Mutations in a minibinder against a Hyphomicrobiales alpha/beta hydrolase

The starting design is a 74-residue minibinder modelled on an alpha/beta hydrolase family protein from Hyphomicrobiales. All structures and outcomes here are computed, and none is measured.

Target sequence: MMGGRVASMIADEMLDAGKIAGLLCLGYPFHPPAKPTQLRTKHLAGLRTPTLIVQGTRDEFGTCDEVAGYELSDRIEILWLEDGDHDLKPRKSISGFSAADHLKTTAETVAAWAARLGA

Starting design: VSSPEPVPVNILVEMWDGKPVTLPVTVRNPRRLSDSEIRRMARRAARRLLDDDSPPDEDVVEIFEAILDRIYNQ

Modelled complex:
């Protein structure tokens, strides 16, 4: 069984119980790679937990072009890492971005997002 | 007037084939943390994503280190 969806499926319950303030997904498995129409996203449309998804635009589990058509809660923000794969790794010779560039962008974005969670 | 109290929050974190982990962070007025404190927190978080006692994935540790360093020491 492919992991990576458990947190999003329990997040609202944990939020209601006061156990978390937000959800961070470092790569989200929107669908199995070989089955792009087998979406695992129904619960995401109604998600109430503030969420940041960090995703590579080439991620085989959900590319930027595919996800653009999904119905997602407005509580979900997505950071798209240009040319990033499933491991958030770009191909520097093609995109001009290094893994270090994307790491910096990820850290900056996550920190800014987390700062908005304070209460 | 005293400084505001630090504000802890819990962030639920998940990667690909890892288990979800709760990452406690201080998002307002955090005390600065040393490189060794950041590394220890990052490695603990990365290890908790695993089902067993395997060494943490170095790429995952690097991601958590970068995130935590930015939160605490930016």
């Amino acid at each position: 069984m492919m992991g990576g969806r458990v947190a999003s499926m329990i997040a609202d319950e944990m939020l209601d119980a006061g156990k978390i303030a937000g959800l961070l997904c470092l790569g989200y498995p929107f669908h199995p790679p070989a089955k792009p129409t087998q979406l695992r996203t129904k619960h995401l449309a109604g998600l109430r937990t503030p969420t940041l998804i960090v995703q590579g635009t080439r991620d085989e589990f959900g590319t930027c072009d595919e996800v653009a058509g999904y119905e997602l809660s407005d509580r979900i923000e997505i950071l798209w890492l240009e040319d990033g794969d499933h491991d958030l790794k770009p191909r520097k010779s093609i995109s001009g971005f290094s893994a270090a560039d994307h790491l910096k962008t990820t850290a900056e974005t996550v920190a800014a997002w987390a700062a908005r969670l304070g209460a | 007037v005293s400084s505001p109290e630090p504000v802890p929050v819990n962030i639920l974190v998940e990667m690909w084939d890892g288990k979800p982990v709760t990452l406690p962070v201080t998002v307002r007025n955090p005390r600065r943390l040393s490189d060794s404190e950041i590394r220890r927190m990052a490695r603990r978080a990365a290890r908790r994503l695993l089902d067993d006692d395997s060494p943490p994935d170095e790429d995952v540790v690097e991601i958590f280190e970068a995130i935590l360093d930015r939160i605490y020491n930016q």

The binder's first strand lies along the target's strand G22–L26, with backbone hydrogen bonds from binder L12 and E14. Binder I11 rests against target W113 and L117, and binder W16 meets target H86. The binder's second helix covers the target helix from L103 to A111, and binder D59 forms a salt bridge with target K89.

Design 1. L12A is probably a neutral change for predicted binding. The binder's leucine touches target A7, A11, M14, I20 and L23, whereas alanine reaches only I20. The backbone hydrogen bonds to target G22 and L24 survive, suggesting that strand pairing matters more here than side-chain bulk. The starting design remains the current lead.

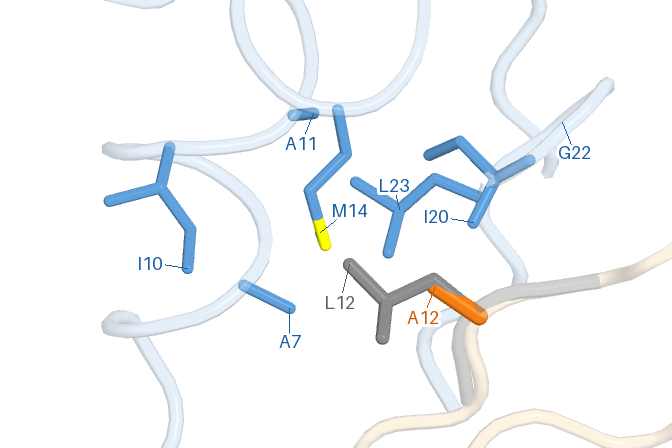
L12A near target A7, M14, I20 and L23, with the old side chain gray, the new one orange and target residues blue. The close-ups each come from a single predicted structure, whose polar contacts are dashed; the discussion ignores those that don't recur across predictions.

Design 2. For L12H, the prediction is little effect on binding. Histidine keeps the strand pairing and most of the leucine's neighbors, target A7, M14, I20 and L23. The site appears to accept a more polar ring without benefiting from it, and the mutation is not kept.

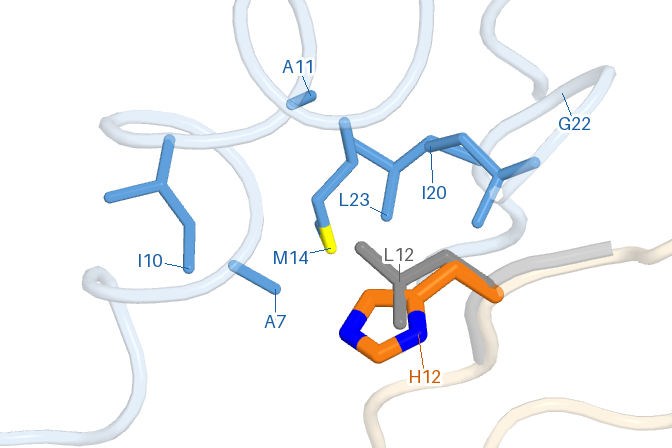
L12H with target A7, M14, I20 and L23.

Design 3. With I11Q/L12I, computed binding is greatly weakened relative to the current lead. Glutamine at binder position 11 still touches target L117 but loses W113, placing a polar amide on a hydrophobic surface. Isoleucine at position 12 loses target A7 and the backbone bond to G22. Either could be costly, and this design does not separate them.

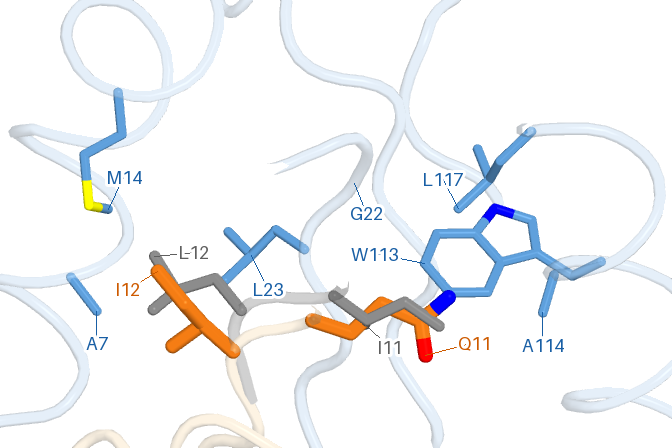
I11Q/L12I with target M14, G22, L23, W113 and L117.

Design 4. L12A/I71W sharply reduces predicted target engagement. In the binder's second helix, I71 sits on target A111, but tryptophan lies against A114 and A115 instead. Binder V27 loses target A114, and binder R70 loses target A107. Since L12A alone is about neutral, the tryptophan is the likely cause, perhaps because its large ring crowds a closely fitted helix surface.

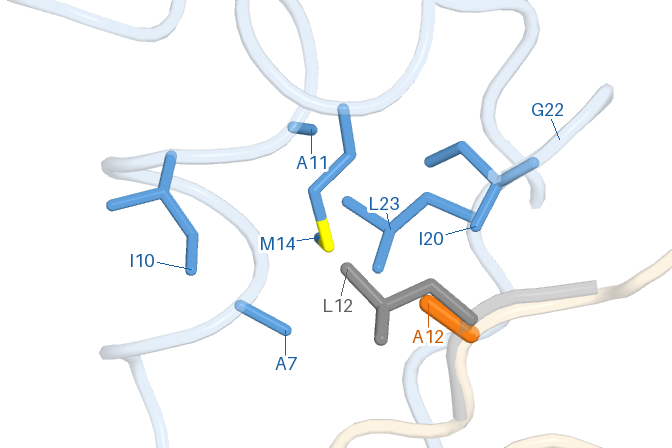
The L12A mutation of L12A/I71W, with target A7, M14, I20 and L23.

Design 5. If P20V/R28F is introduced, binding is expected to improve. The binder's loop residue R28 only grazes target G118 and A119, while phenylalanine settles against both and against A115. An aromatic ring plausibly suits these small, nonpolar residues better than a charged group does. In the second strand, V20 keeps the proline's contact with target A7 but loses V6, and binder W16 gains contacts with target L26 and H86. Neither mutation can be credited alone, and both are carried forward in the new lead.

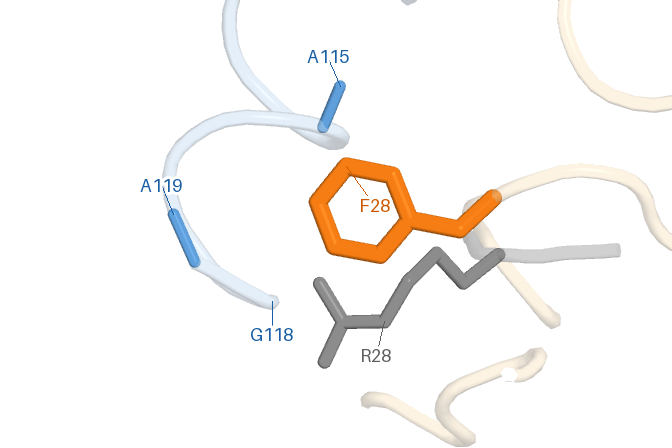
The R28F mutation of P20V/R28F, with target A115, G118 and A119.

Design 6. V13Y/A66Y probably makes a worse binder, according to the prediction. Binder V13 lies against target L24, which tyrosine hardly reaches, and neighboring binder E14 loses its backbone bond to that residue. In the binder helix, Y66 keeps target L103 and adds K104. Disturbed strand pairing is a plausible explanation, although either large ring could be responsible.

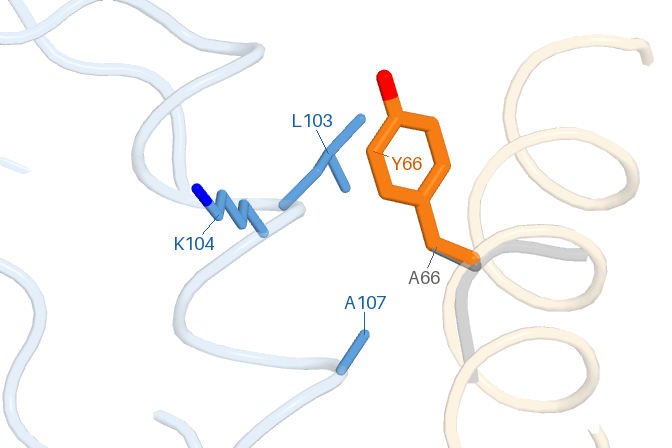
The A66Y mutation of V13Y/A66Y, with target L103, K104 and A107.

Design 7. For I11S, the predicted result is a large loss of binding. Isoleucine fits against target W113 and L117, while the small, polar serine only brushes them. Binder V7, N10 and F28 also lose contacts. This single mutation suggests that hydrophobic bulk at position 11 anchors the strand, consistent with the result for I11Q/L12I.

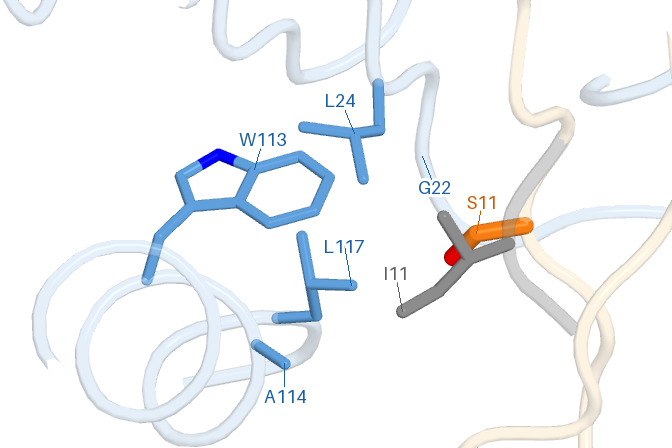
I11S with target G22, L24, W113, A114 and L117.

Design 8. With G18V, modelled binding is weakened relative to the current lead. Binder G18, in the second strand, lies just within reach of target G3 and G4, and valine makes no lasting contact. Nearby, binder W16 loses its hydrogen bonds to target H86 and D87. Glycine may permit a backbone shape that positions W16 and that a branched residue cannot easily adopt.

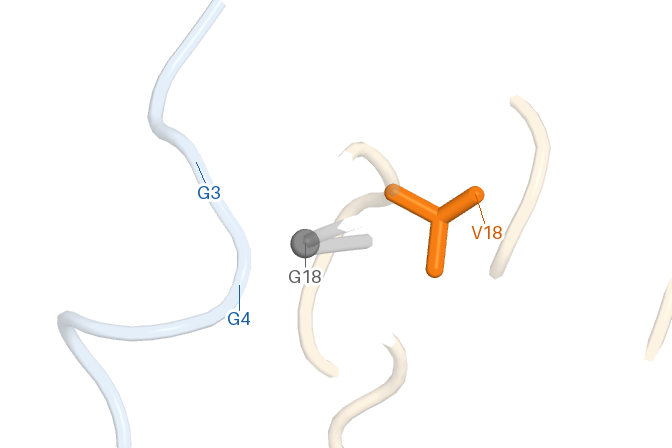
G18V with target G3 and G4.

Design 9. L50A increases predicted target engagement over the current lead. Neither leucine nor alanine in this binder loop has a stable contact with the target, and binder E14 actually loses its contacts with target G4 and R5. The contacts do not explain the gain. L50A joins P20V/R28F in the new lead.

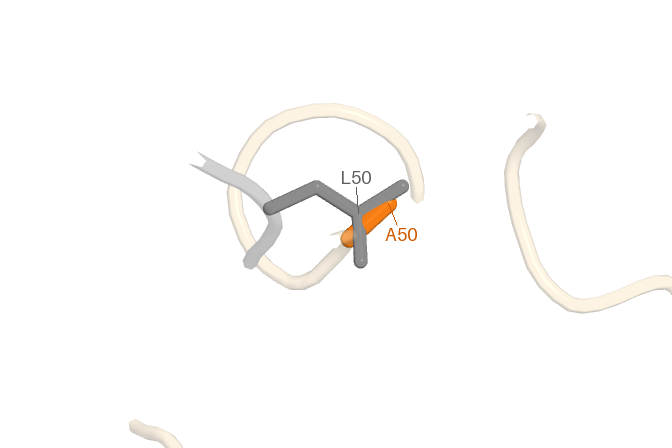
L50A, with no target residue close enough to be drawn.

Design 10. If D17L/E62Q is introduced, binding is expected to suffer. The binder's loop residue D17 skims target M2, whereas leucine reaches target P29. In the helix, Q62 touches target L103 just as glutamate does. Binder W16 loses its contact with target L26 and its backbone bond to H86, so a shifted loop may outweigh the new hydrophobic contact. The two mutations are not tested separately.

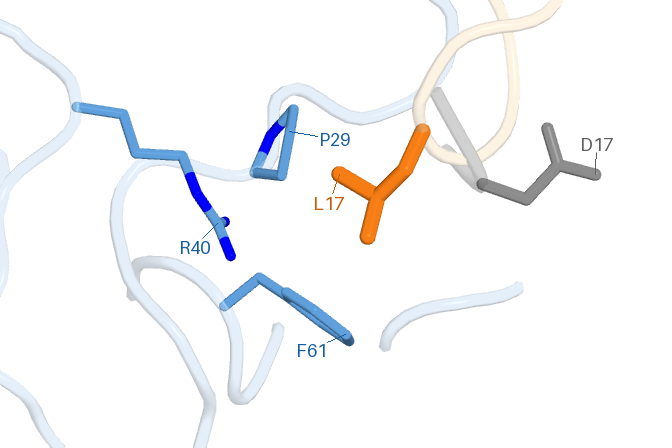
The D17L mutation of D17L/E62Q, with the old binder laid onto the new pose, near target P29, R40 and F61.

Design 11. I63M probably gives a worse binder in the model. Both side chains contact target L103 from the binder's second helix, but with methionine, binder W16 loses its hydrogen bond to target D87 and binder V7 loses target G118. The compact, branched isoleucine may seat the helix better than a long, flexible chain, though the local contacts show no clear cause.

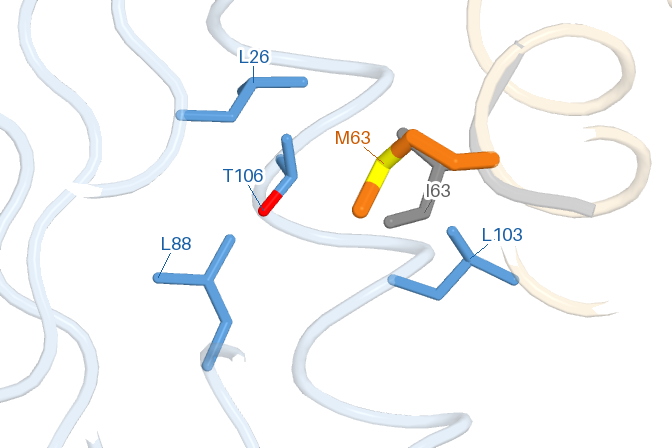
I63M with target L26, L88, L103 and T106.

Design 12. For A66N, the prediction is essentially unaltered binding. Asparagine touches target L103 as alanine does, and no other contacts change. This binder helix position evidently has room for a modest polar side chain, but the mutation is not kept.

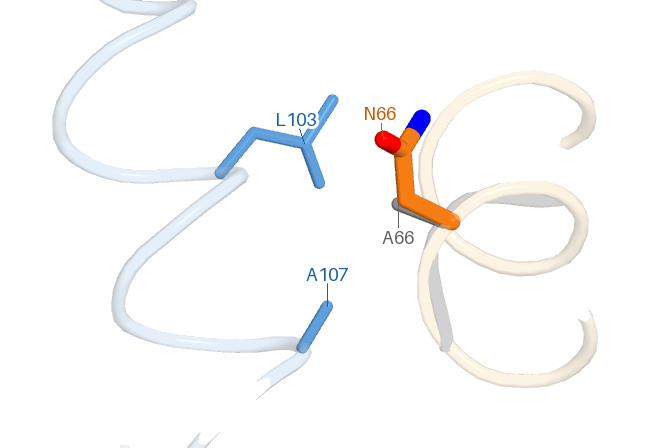
A66N with target L103 and A107.

Design 13. With V9L/E14Q, computed binding is about unchanged relative to the current lead. In the binder's first strand, L9 keeps target A21 and extends to L117, while binder I11 loses L117, so one contact may simply replace another. Q14 preserves the glutamate's contacts with target V6 and A7 and its backbone pairing with L24 and L26.

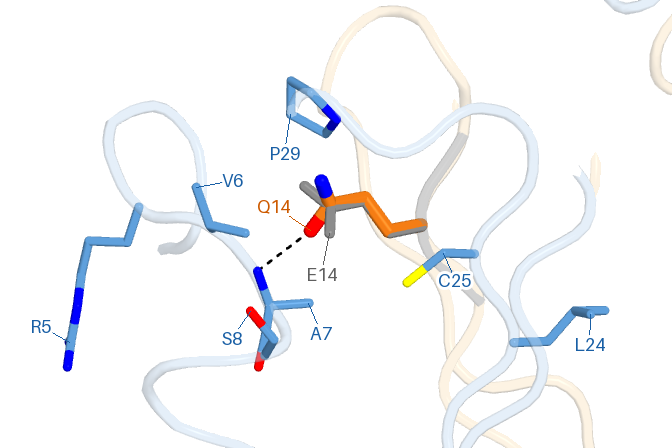
The E14Q mutation of V9L/E14Q, with target V6, A7, L24 and C25.

Design 14. P4K/V9L leaves predicted target engagement comparable to that of the current lead. Binder position 4, in the N-terminal loop, makes no persistent contact as proline or lysine. L9 touches target A21, L117 and G118, and again binder I11 gives up L117. The longer side chain seems to redistribute packing without a net gain.

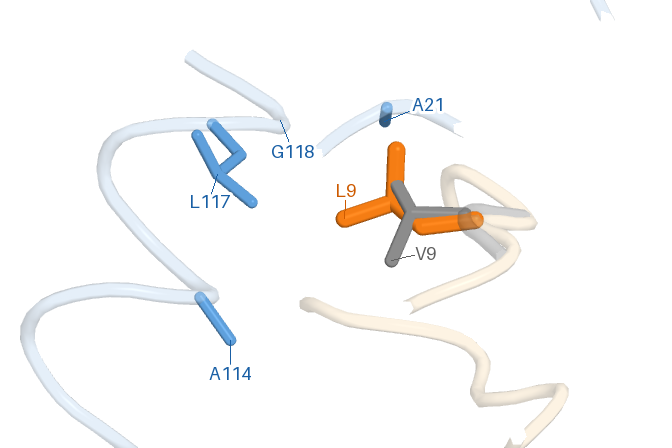
The V9L mutation of P4K/V9L, with target A21, A114, L117 and G118.

Design 15. If P4K is introduced alone, no real change in binding is expected. Neither residue engages the target, and the interface stays the same. Together with the previous design, this suggests that V9L is also near neutral. Neither mutation is carried forward.

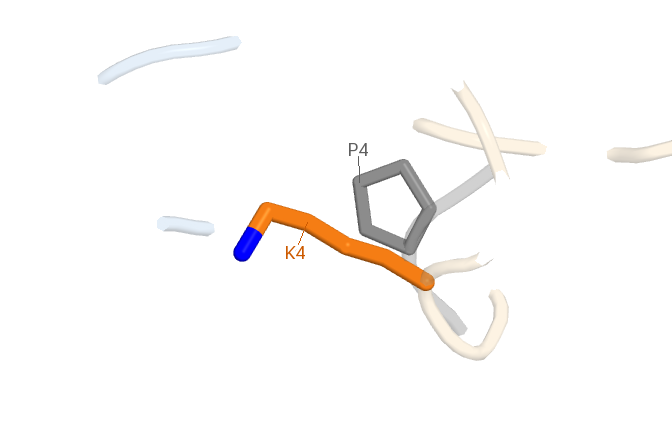
P4K, which has no target residue near enough to show.

Design 16. L12G probably yields a worse binder by prediction. Glycine keeps the backbone bonds to target G22 and L24 but loses the leucine's packing against A7, M14, I20 and L23. Binder V7, V9 and I11 also lose contacts. Alanine and histidine are tolerated here in the starting design, so the cost may come from glycine's flexibility loosening the strand, or from having no side chain at all.

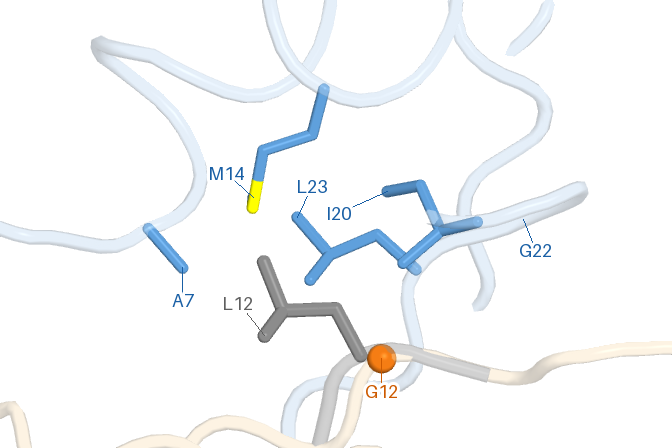
L12G with target A7, M14, I20, G22 and L23.

Design 17. For E14Q alone, the prediction is much the same binding as for the current lead. Glutamine keeps the backbone pairing with target L24 and L26 and still touches A7, although it loses V6 and the hydrogen bond to the A7 backbone. As with V9L/E14Q, the negative charge appears dispensable. The mutation is not kept.

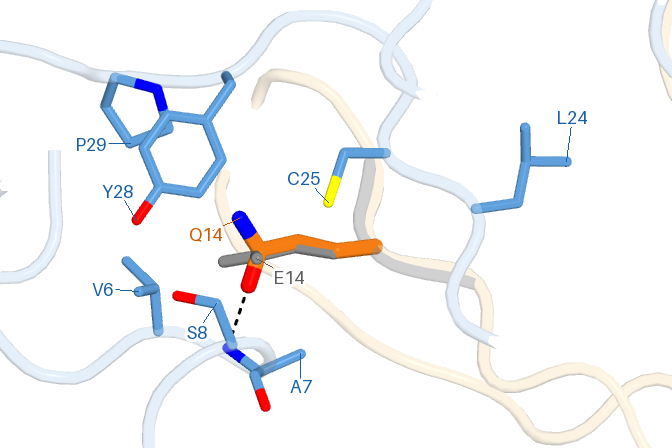
E14Q with target V6, A7, L24 and C25.

Design 18. With M15Q/R70W, modelled binding is greatly weakened relative to the current lead. Binder M15 lies against target L26, which the polar glutamine scarcely contacts. In the binder helix, W70 keeps target A107 and E108 and adds K104, but loses A111 and the arginine's salt bridge to E108. A hydrophobic contact and a charge pair disappear together, so the loss cannot be assigned to one mutation.

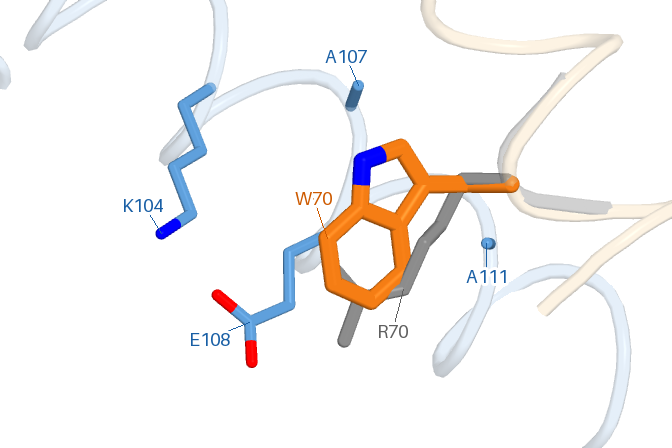
The R70W mutation of M15Q/R70W, with target K104, A107, E108 and A111.

The best design overall is design 9, carrying P20V/R28F/L50A. It is predicted to bind better than the starting design, and its interface is modelled with confidence.

Final design: VSSPEPVPVNILVEMWDGKVVTLPVTVFNPRRLSDSEIRRMARRAARRLADDDSPPDEDVVEIFEAILDRIYNQ

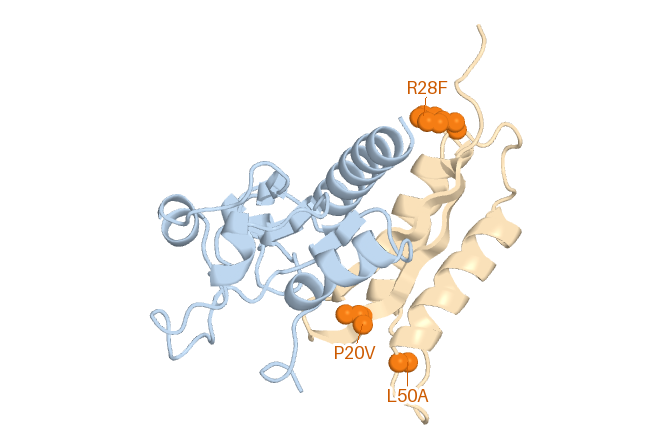
The final complex, with the target pale blue, the binder pale orange and side chains that differ from the start as orange spheres.

Against this target, the predictions favor a binder strand paired with target G22–L26 and anchored by a hydrophobic I11 against target W113 and L117. Binder position 12 accepts leucine, alanine or histidine but disfavors glycine, and position 14 accepts glutamate or glutamine. Binder V13 and M15 cover target L24 and L26, and designs replacing them fare worse, though always alongside another mutation. Binder W16 links to target H86–L88, apparently helped by glycine at position 18.

On the target helix, the predictions favor compact hydrophobic side chains, with binder I63 on L103 and I71 on A111. The best design also retains salt bridges from binder D59 to target K89 and from binder R70 to target E108. Binder F28, against target A115 and G118, is favored together with V20, and A50 is favored for reasons the contacts do not reveal. The predictions argue against polar residues at binder position 11 and against methionine at 63. Less directly, they also argue against adding large aromatic rings to the contact face of the binder's second helix.